Shaping a minibinder against a bacterial YcgN family cysteine cluster protein

Target sequence: MSPPCGHNPRVKFWELPIESLTAQEWELLCDHCGRCCLKKLEDEDTGEIGWTRVICRYHERESGRCGCYAERTVKVPDCIDVRQMSLADARWMPATCAYRLRFEGNPLPQWHPLLTGSNTALQQAGIQVDKRALSEEYVHPLGYHEHVIRWVNS

Starting binder, 64 residues: QWVYYFGGMSYRVLRAFLEELYKKGYSRDEMFEELKEFVREKYNGAEINDDVAKDFVDRVLARQ

The site centres on a target strand running from K40 to D43 and the acidic loop, with E44 and D45, that follows it. Two further target patches take part, one formed by P77, D78, I80 and W92, the other by H140, P141, L142, Y144 and H145. The binder's first residues pair with that strand through backbone hydrogen bonds, its first helix approaches the acidic loop, and its third helix covers target H140 to L142. All structures and changes in binding here are computed, not measured. Each variant is compared with its parent, the best design up to that point.

The binder is first altered by Q1->Y/Y4->E, and its predicted grip on the target loosens. Binder Y1 keeps the backbone hydrogen bond to target E44 and adds a bond with target D43. In the binder's first strand, however, Y4 donates a hydrogen bond to target D78, whereas glutamate puts a negative charge beside that aspartate. Repulsion is a likely cause, although the two substitutions are not tested separately.

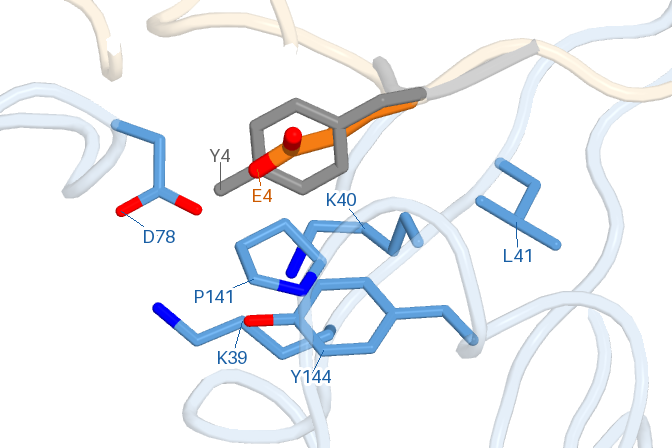
Y4->E near target K39, K40, L41, D78, P141 and Y144, with the old side chain gray, the new one orange and target residues blue. In every panel, a dashed line is a polar contact in that particular model; a bond that most other predictions lack is treated as absent in the text.

Swapping in V3->M/R59->Q is predicted to leave a weaker binder. The strand residue V3 lies against target E42 and E44; methionine keeps the backbone pairing but loses the side-chain fit against E42. In the binder's third helix, neutral glutamine gives up the salt bridge from R59 to target E44. Either loss could matter.

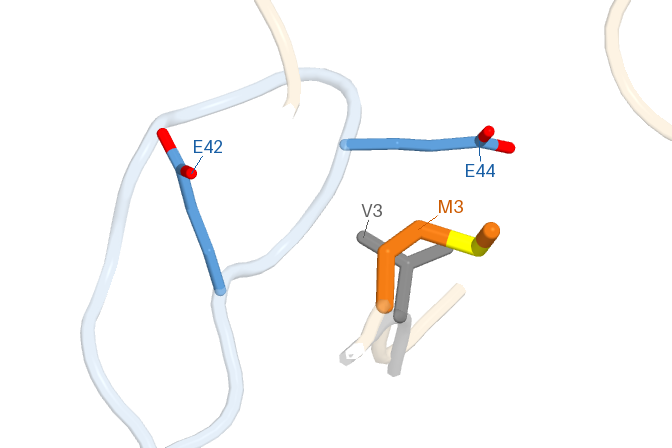
V3->M beside target E42 and E44.

V3->K/E47->I makes modelled binding weaker. Lysine might seem suited to so acidic a site, but position 3 loses its backbone bond to target E42 and the strand pairing slips by one residue, with binder W2 now bonded to target E44 and binder Y4 to target E42. Binder loop position 47 only grazes target P77 in either form. The slip suggests that valine helps hold the strand in register.

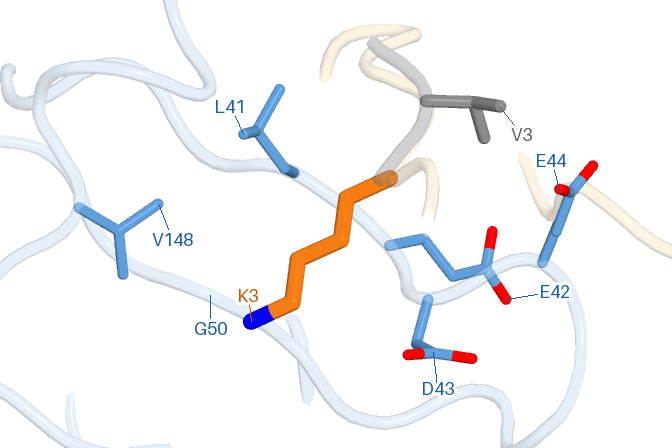
V3->K with target L41, E42, D43, E44, G50 and V148.

The binder is altered by G7->N, and its computed grip stays about as it was. This loop glycine only brushes target P77, D78 and I80. Asparagine rests against the first two and forms a hydrogen bond to the P77 backbone. The added contacts bring no clear benefit, perhaps because a polar group must shed water to make them, and the parent is retained.

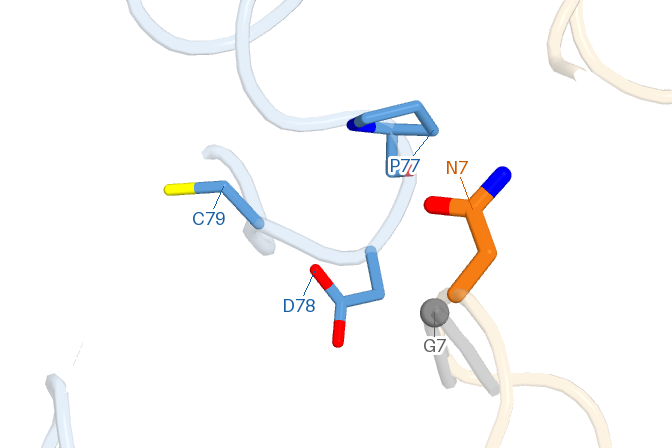
G7->N beside target P77, D78 and C79.

Swapping in G7->K/S10->I gives a binder expected to hold the target less well. Lysine at position 7 makes much the same contacts as asparagine. Isoleucine, lacking a hydroxyl, cannot reproduce the hydrogen bond from the binder's loop residue S10 to target E42. The bonds from binder Y4 to target D78 and from binder R12 to target T46 also disappear, so lost polar contacts plausibly outweigh the new ones.

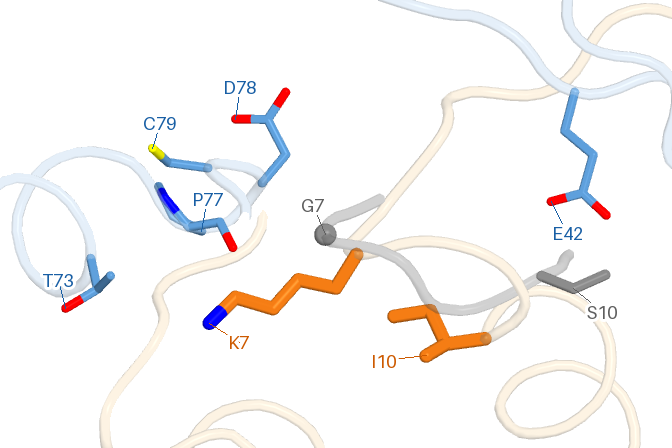
G7->K/S10->I with target E42, T73, P77, D78 and C79.

Q1->R/E47->P makes predicted binding stronger. Binder R1 preserves the backbone bond to target E44 and now also lies against that residue, bringing a positive charge to the acidic loop. Binder P47, like the glutamate it replaces, hardly reaches target P77, but it may stiffen its loop and it removes a negative charge. Binder Y5 also gains contact with target I80. Neither substitution can be credited alone, and both pass into the new parent.

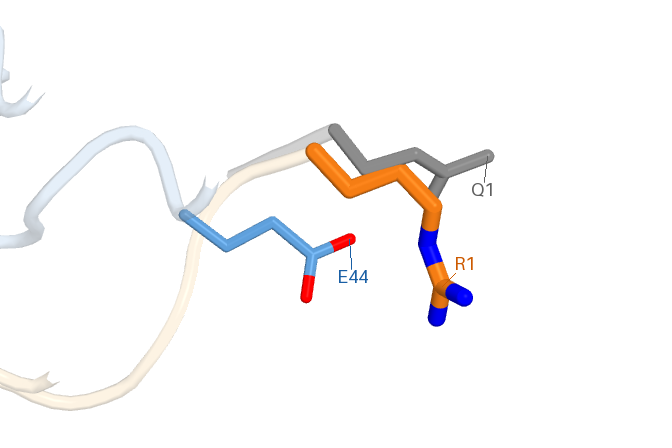
Q1->R beside target E44.

With the alteration E41->Y/D51->E, the modelled grip loosens. Position 41, in the binder's second helix, has no lasting contact with the target before or after. In the third helix, D51 forms a hydrogen bond with target H140, while glutamate touches the histidine without bonding. The charge is unchanged, so the extra methylene may simply misplace the carboxylate.

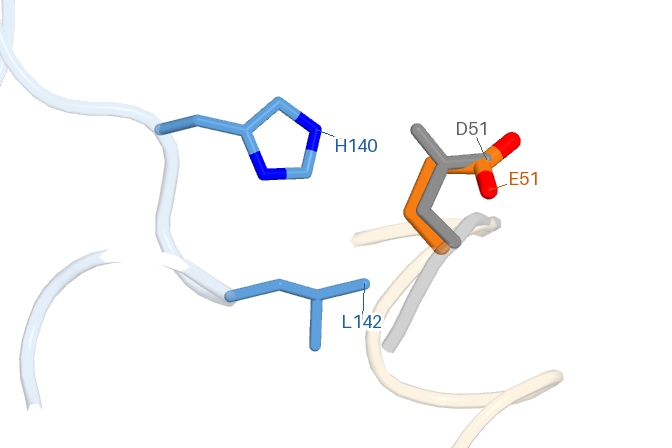
D51->E near target H140 and L142.

Swapping in N49->H leaves a binder predicted to be about as good as its parent. The loop asparagine only skims target H140 and P141, and the histidine ring settles against both. There seems to be room for a ring here but little reward for it, and the substitution is not carried forward.

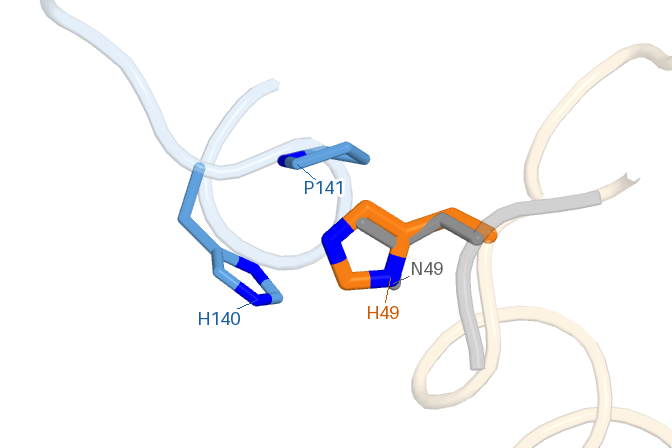
N49->H beside target H140 and P141.

F6->Y/R12->V makes computed binding weaker. In this parent the loop residue F6 has no stable partner, whereas tyrosine meets target P77 and D78 and bonds to the P77 backbone. In the binder's first helix, however, short, nonpolar valine loses the hydrogen bond from R12 to the backbone of target D45, and the salt bridge from binder R63 to D45 goes too. Releasing the acidic loop may cost more than the tyrosine gains.

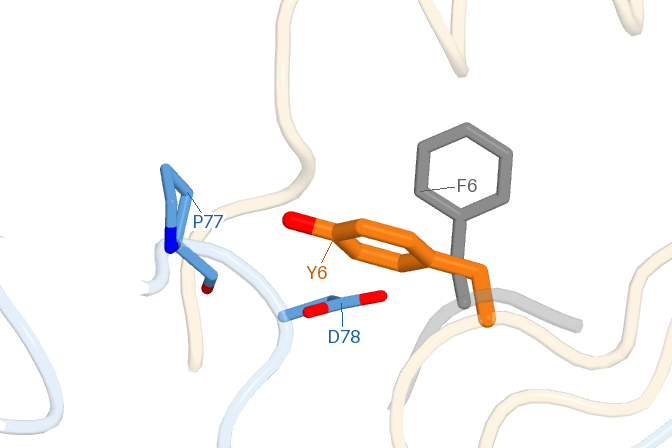
F6->Y beside target P77 and D78.

The binder is altered by R15->A, which keeps its predicted grip roughly unchanged. Trimming this first-helix arginine removes a hydrogen bond to the backbone of target E44, and binder S10 loses its bond to target E42. Meanwhile binder Y5 trades target I80 for E42 and I49. The lost bonds appear either dispensable or compensated. The parent keeps R15.

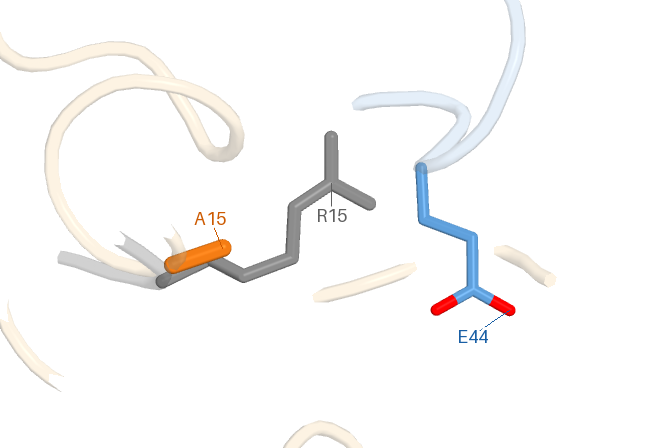
R15->A near target E44.

Swapping in S10->Y/Y11->R is predicted to leave a far weaker binder. In the parent, where a loop enters the first helix, the S10 side chain and the Y11 backbone both bond to target E42, and the Y11 ring leans on target E44. The variant cannot be placed reliably on the target, so its contacts are unknown. A bulky ring in place of serine could crowd this junction, and losing the Y11 ring could unsettle it.

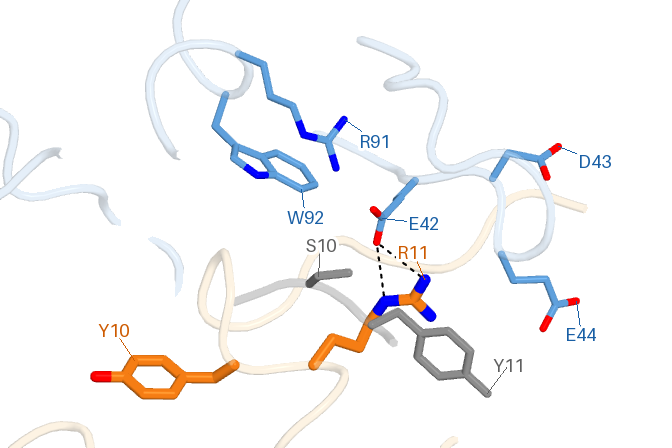
S10->Y/Y11->R with target E42, D43, E44, R91 and W92.

R1->H/Y5->W makes modelled binding weaker. Histidine retains the backbone bond to target E44 but gives up arginine's side-chain contact and most of its charge. Binder Y5, just past the strand, sits among target K40, L41, I80 and W92; tryptophan keeps these neighbours, reaches target D78 and forms a backbone bond with K40. Binder Y4, though, loses touch with target P141. The cost could lie with either substitution.

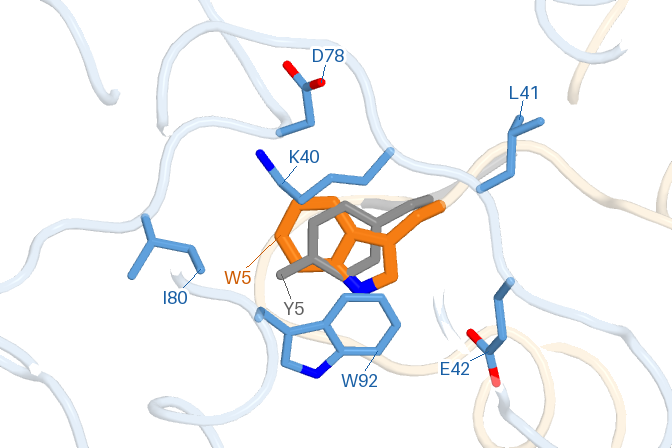
Y5->W among target K40, L41, E42, D78, I80 and W92.

The binder is altered by D55->G, and its computed grip loosens greatly. D55 in the third helix rests on target L142, and glycine has no side chain to take its place. The salt bridge from binder R63 to target D45 is also lost. Because glycine tends to destabilize helices, the effect may extend along a helix that carries several interface residues.

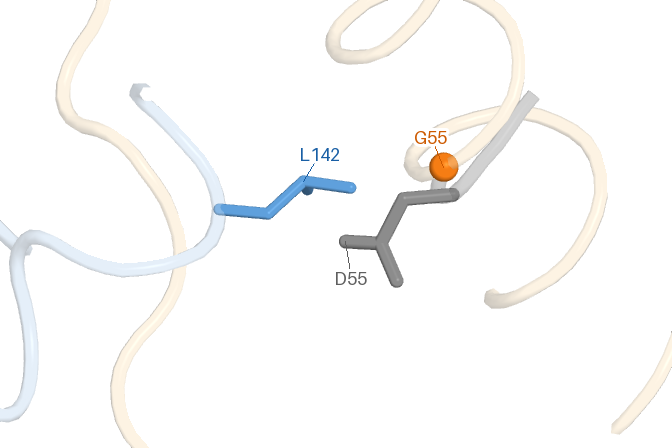
D55->G beside target L142.

Swapping in G7->N/E20->L leaves a binder predicted to be stronger. This time binder N7 forms hydrogen bonds with target K40 and D78 and nestles against D78, I80 and W92, while binder Y43 also comes to meet D78. Position 20, in the first helix, makes no lasting target contact, though leucine there removes a negative charge and could affect the fold. Since G7->N alone makes little difference in the starting design, the gain may depend on L20, on the changed parent, or on both. This variant becomes the parent.

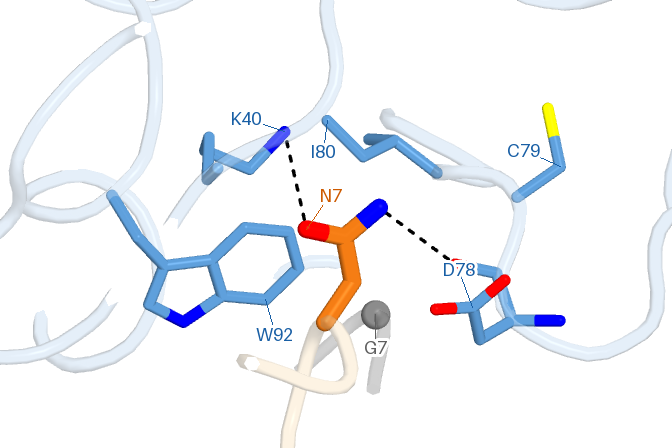
G7->N among target K40, D78, C79, I80 and W92.

V3->L/R63->K makes predicted binding far weaker. Both substitutions look conservative, yet binder L3 loses the backbone bond to target E42 and is left with only glancing contact. Binder N7 also loses its bond to target K40. At the end of the third helix, K63 still forms a salt bridge, with target E44 instead of D45. Suspicion falls on position 3, since valine branches at its beta carbon and favors a strand more than leucine does, but the pair does not isolate it.

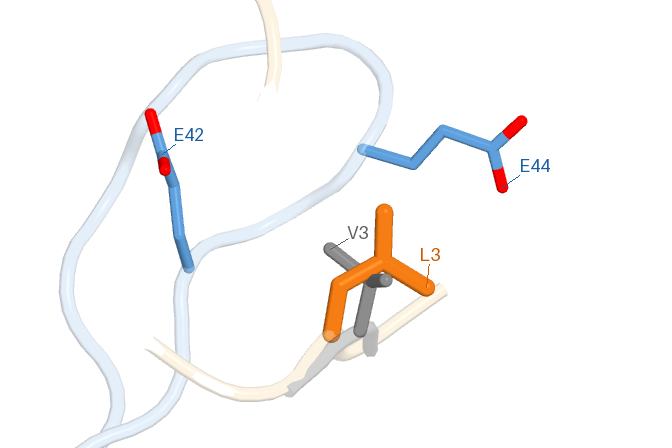
V3->L beside target E42 and E44.

With the alteration A46->Y, the modelled grip becomes much looser. Both alanine and tyrosine at this binder loop position touch target P77, and a hydrogen bond from the backbone of binder N7 to target D78 is lost. The large ring may disturb a close fit, but the contacts alone do not explain so large a drop.

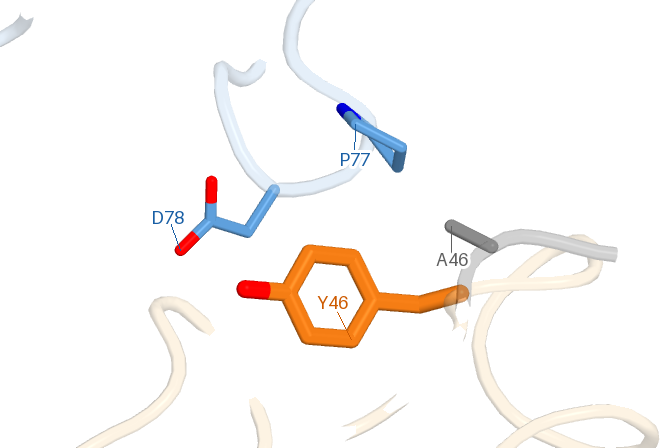
A46->Y beside target P77 and D78.

Swapping in F56->I yields a binder expected to hold the target more tightly. Neither side chain, in the third helix, makes a lasting contact with the target. Elsewhere, binder R63 gains a salt bridge to target E44, while binder R15 loses its bond to the E44 backbone. The benefit is presumably indirect, perhaps from the smaller side chain letting the helix settle differently within the binder. I56 is carried into the new parent.

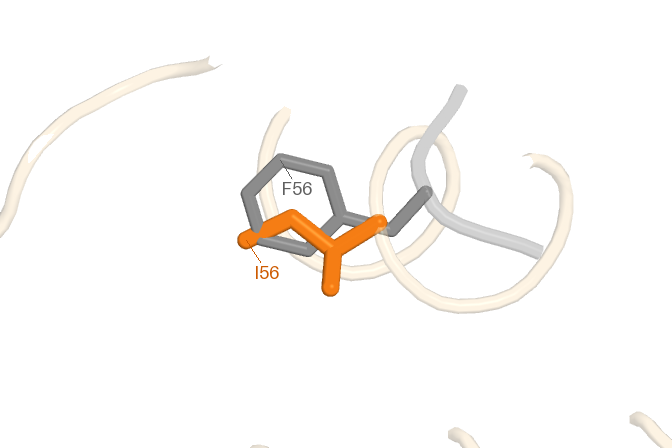
F56->I, with no target residue close enough to be drawn.

M9->R/Y43->K makes computed binding much weaker. Binder M9 scarcely meets target D89, and arginine finds no stable partner there despite the opposite charges. The ring of the binder's loop residue Y43 covers target P77, D78 and I80, all of which lysine abandons. The binder shifts, with its A46 pairing with the backbone of target V74 and its Y5 losing a hydrogen bond to target D89. Loss of the aromatic surface is a plausible cause, though R9 may contribute.

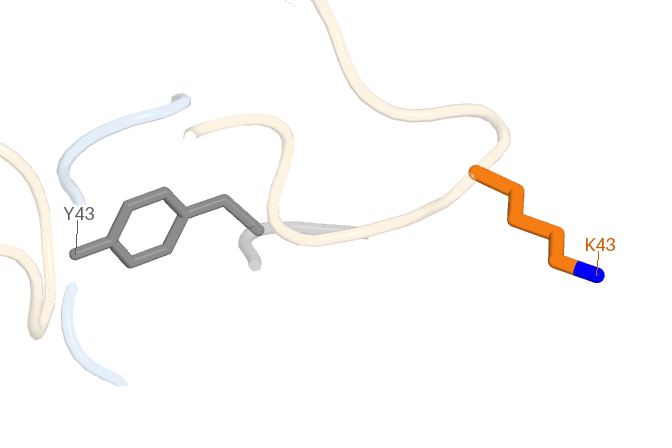
Y43->K, with the old binder laid onto the new pose and no target residue close enough to be drawn.

The binder is altered by D55->Y, and its predicted grip loosens sharply. Tyrosine still lies against target L142, yet across the interface binder Y5 loses its hydrogen bonds to target K40 and D89, and binder N7 loses one to target D78. With glycine and tyrosine both faring so poorly, merely touching the leucine is evidently not enough. Aspartate's modest size, or its charge, may help seat the whole binder.

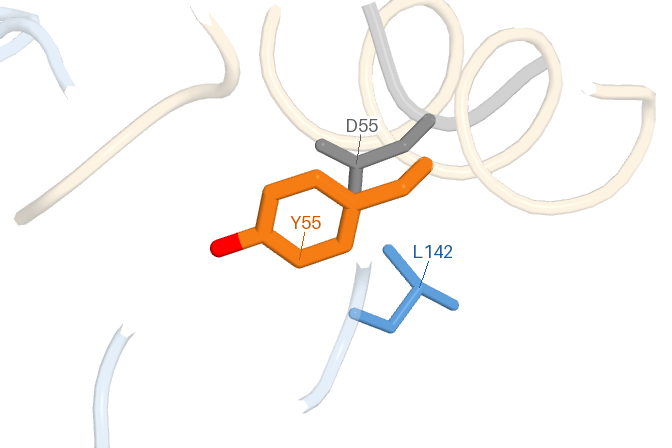
D55->Y beside target L142.

The best design overall carries Q1->R/G7->N/E20->L/E47->P/F56->I and is predicted to bind far better than the starting design.

Final binder: RWVYYFNGMSYRVLRAFLELLYKKGYSRDEMFEELKEFVREKYNGAPINDDVAKDIVDRVLARQ

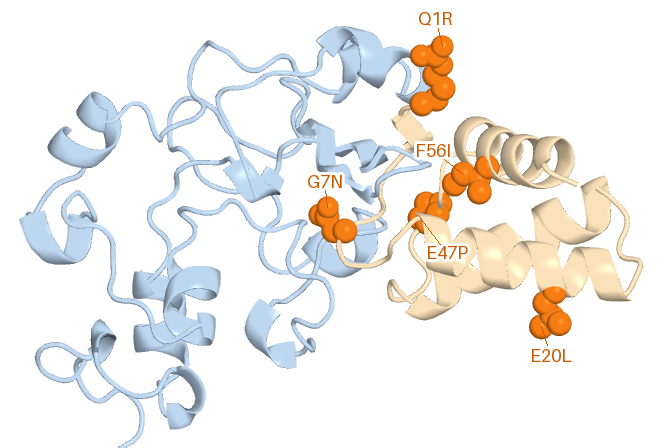
The whole final complex, with the target pale blue, the binder pale orange and the side chains that differ from the start as orange spheres.

Against this target, the predictions favor a binder strand held in register, with positions 1, 3 and 5 pairing their backbones with target E44, E42 and K40. Valine is the safest residue at binder position 3, since every variant replacing it fares worse, though always alongside another substitution. Aromatic side chains surround it in the best design: W2 spreads from target L41 and I49 to H145 and V148, Y4 meets target P141 and Y144, and Y5 reaches target L41 and W92.

Around target P77 and D78, the favored binder offers a hydrogen-bonding asparagine at 7, an aromatic ring at 43 and a small side chain at 46. It meets the acidic loop with arginines at 1, 12, 59 and 63, and keeps S10 and Y11 near target E42. Toward target H140 and L142 it presents short aspartates at 51 and 55. Positions without direct contact deserve attention too, as isoleucine at 56 shows.

The predictions argue against a negative charge beside target D78, against bulky rings at binder positions 46 and 55 and probably 10, and against glycine at 55. They give little reward to an extra contact for its own sake, and favor changes that leave the strand pairing and the hold on both flanking patches intact.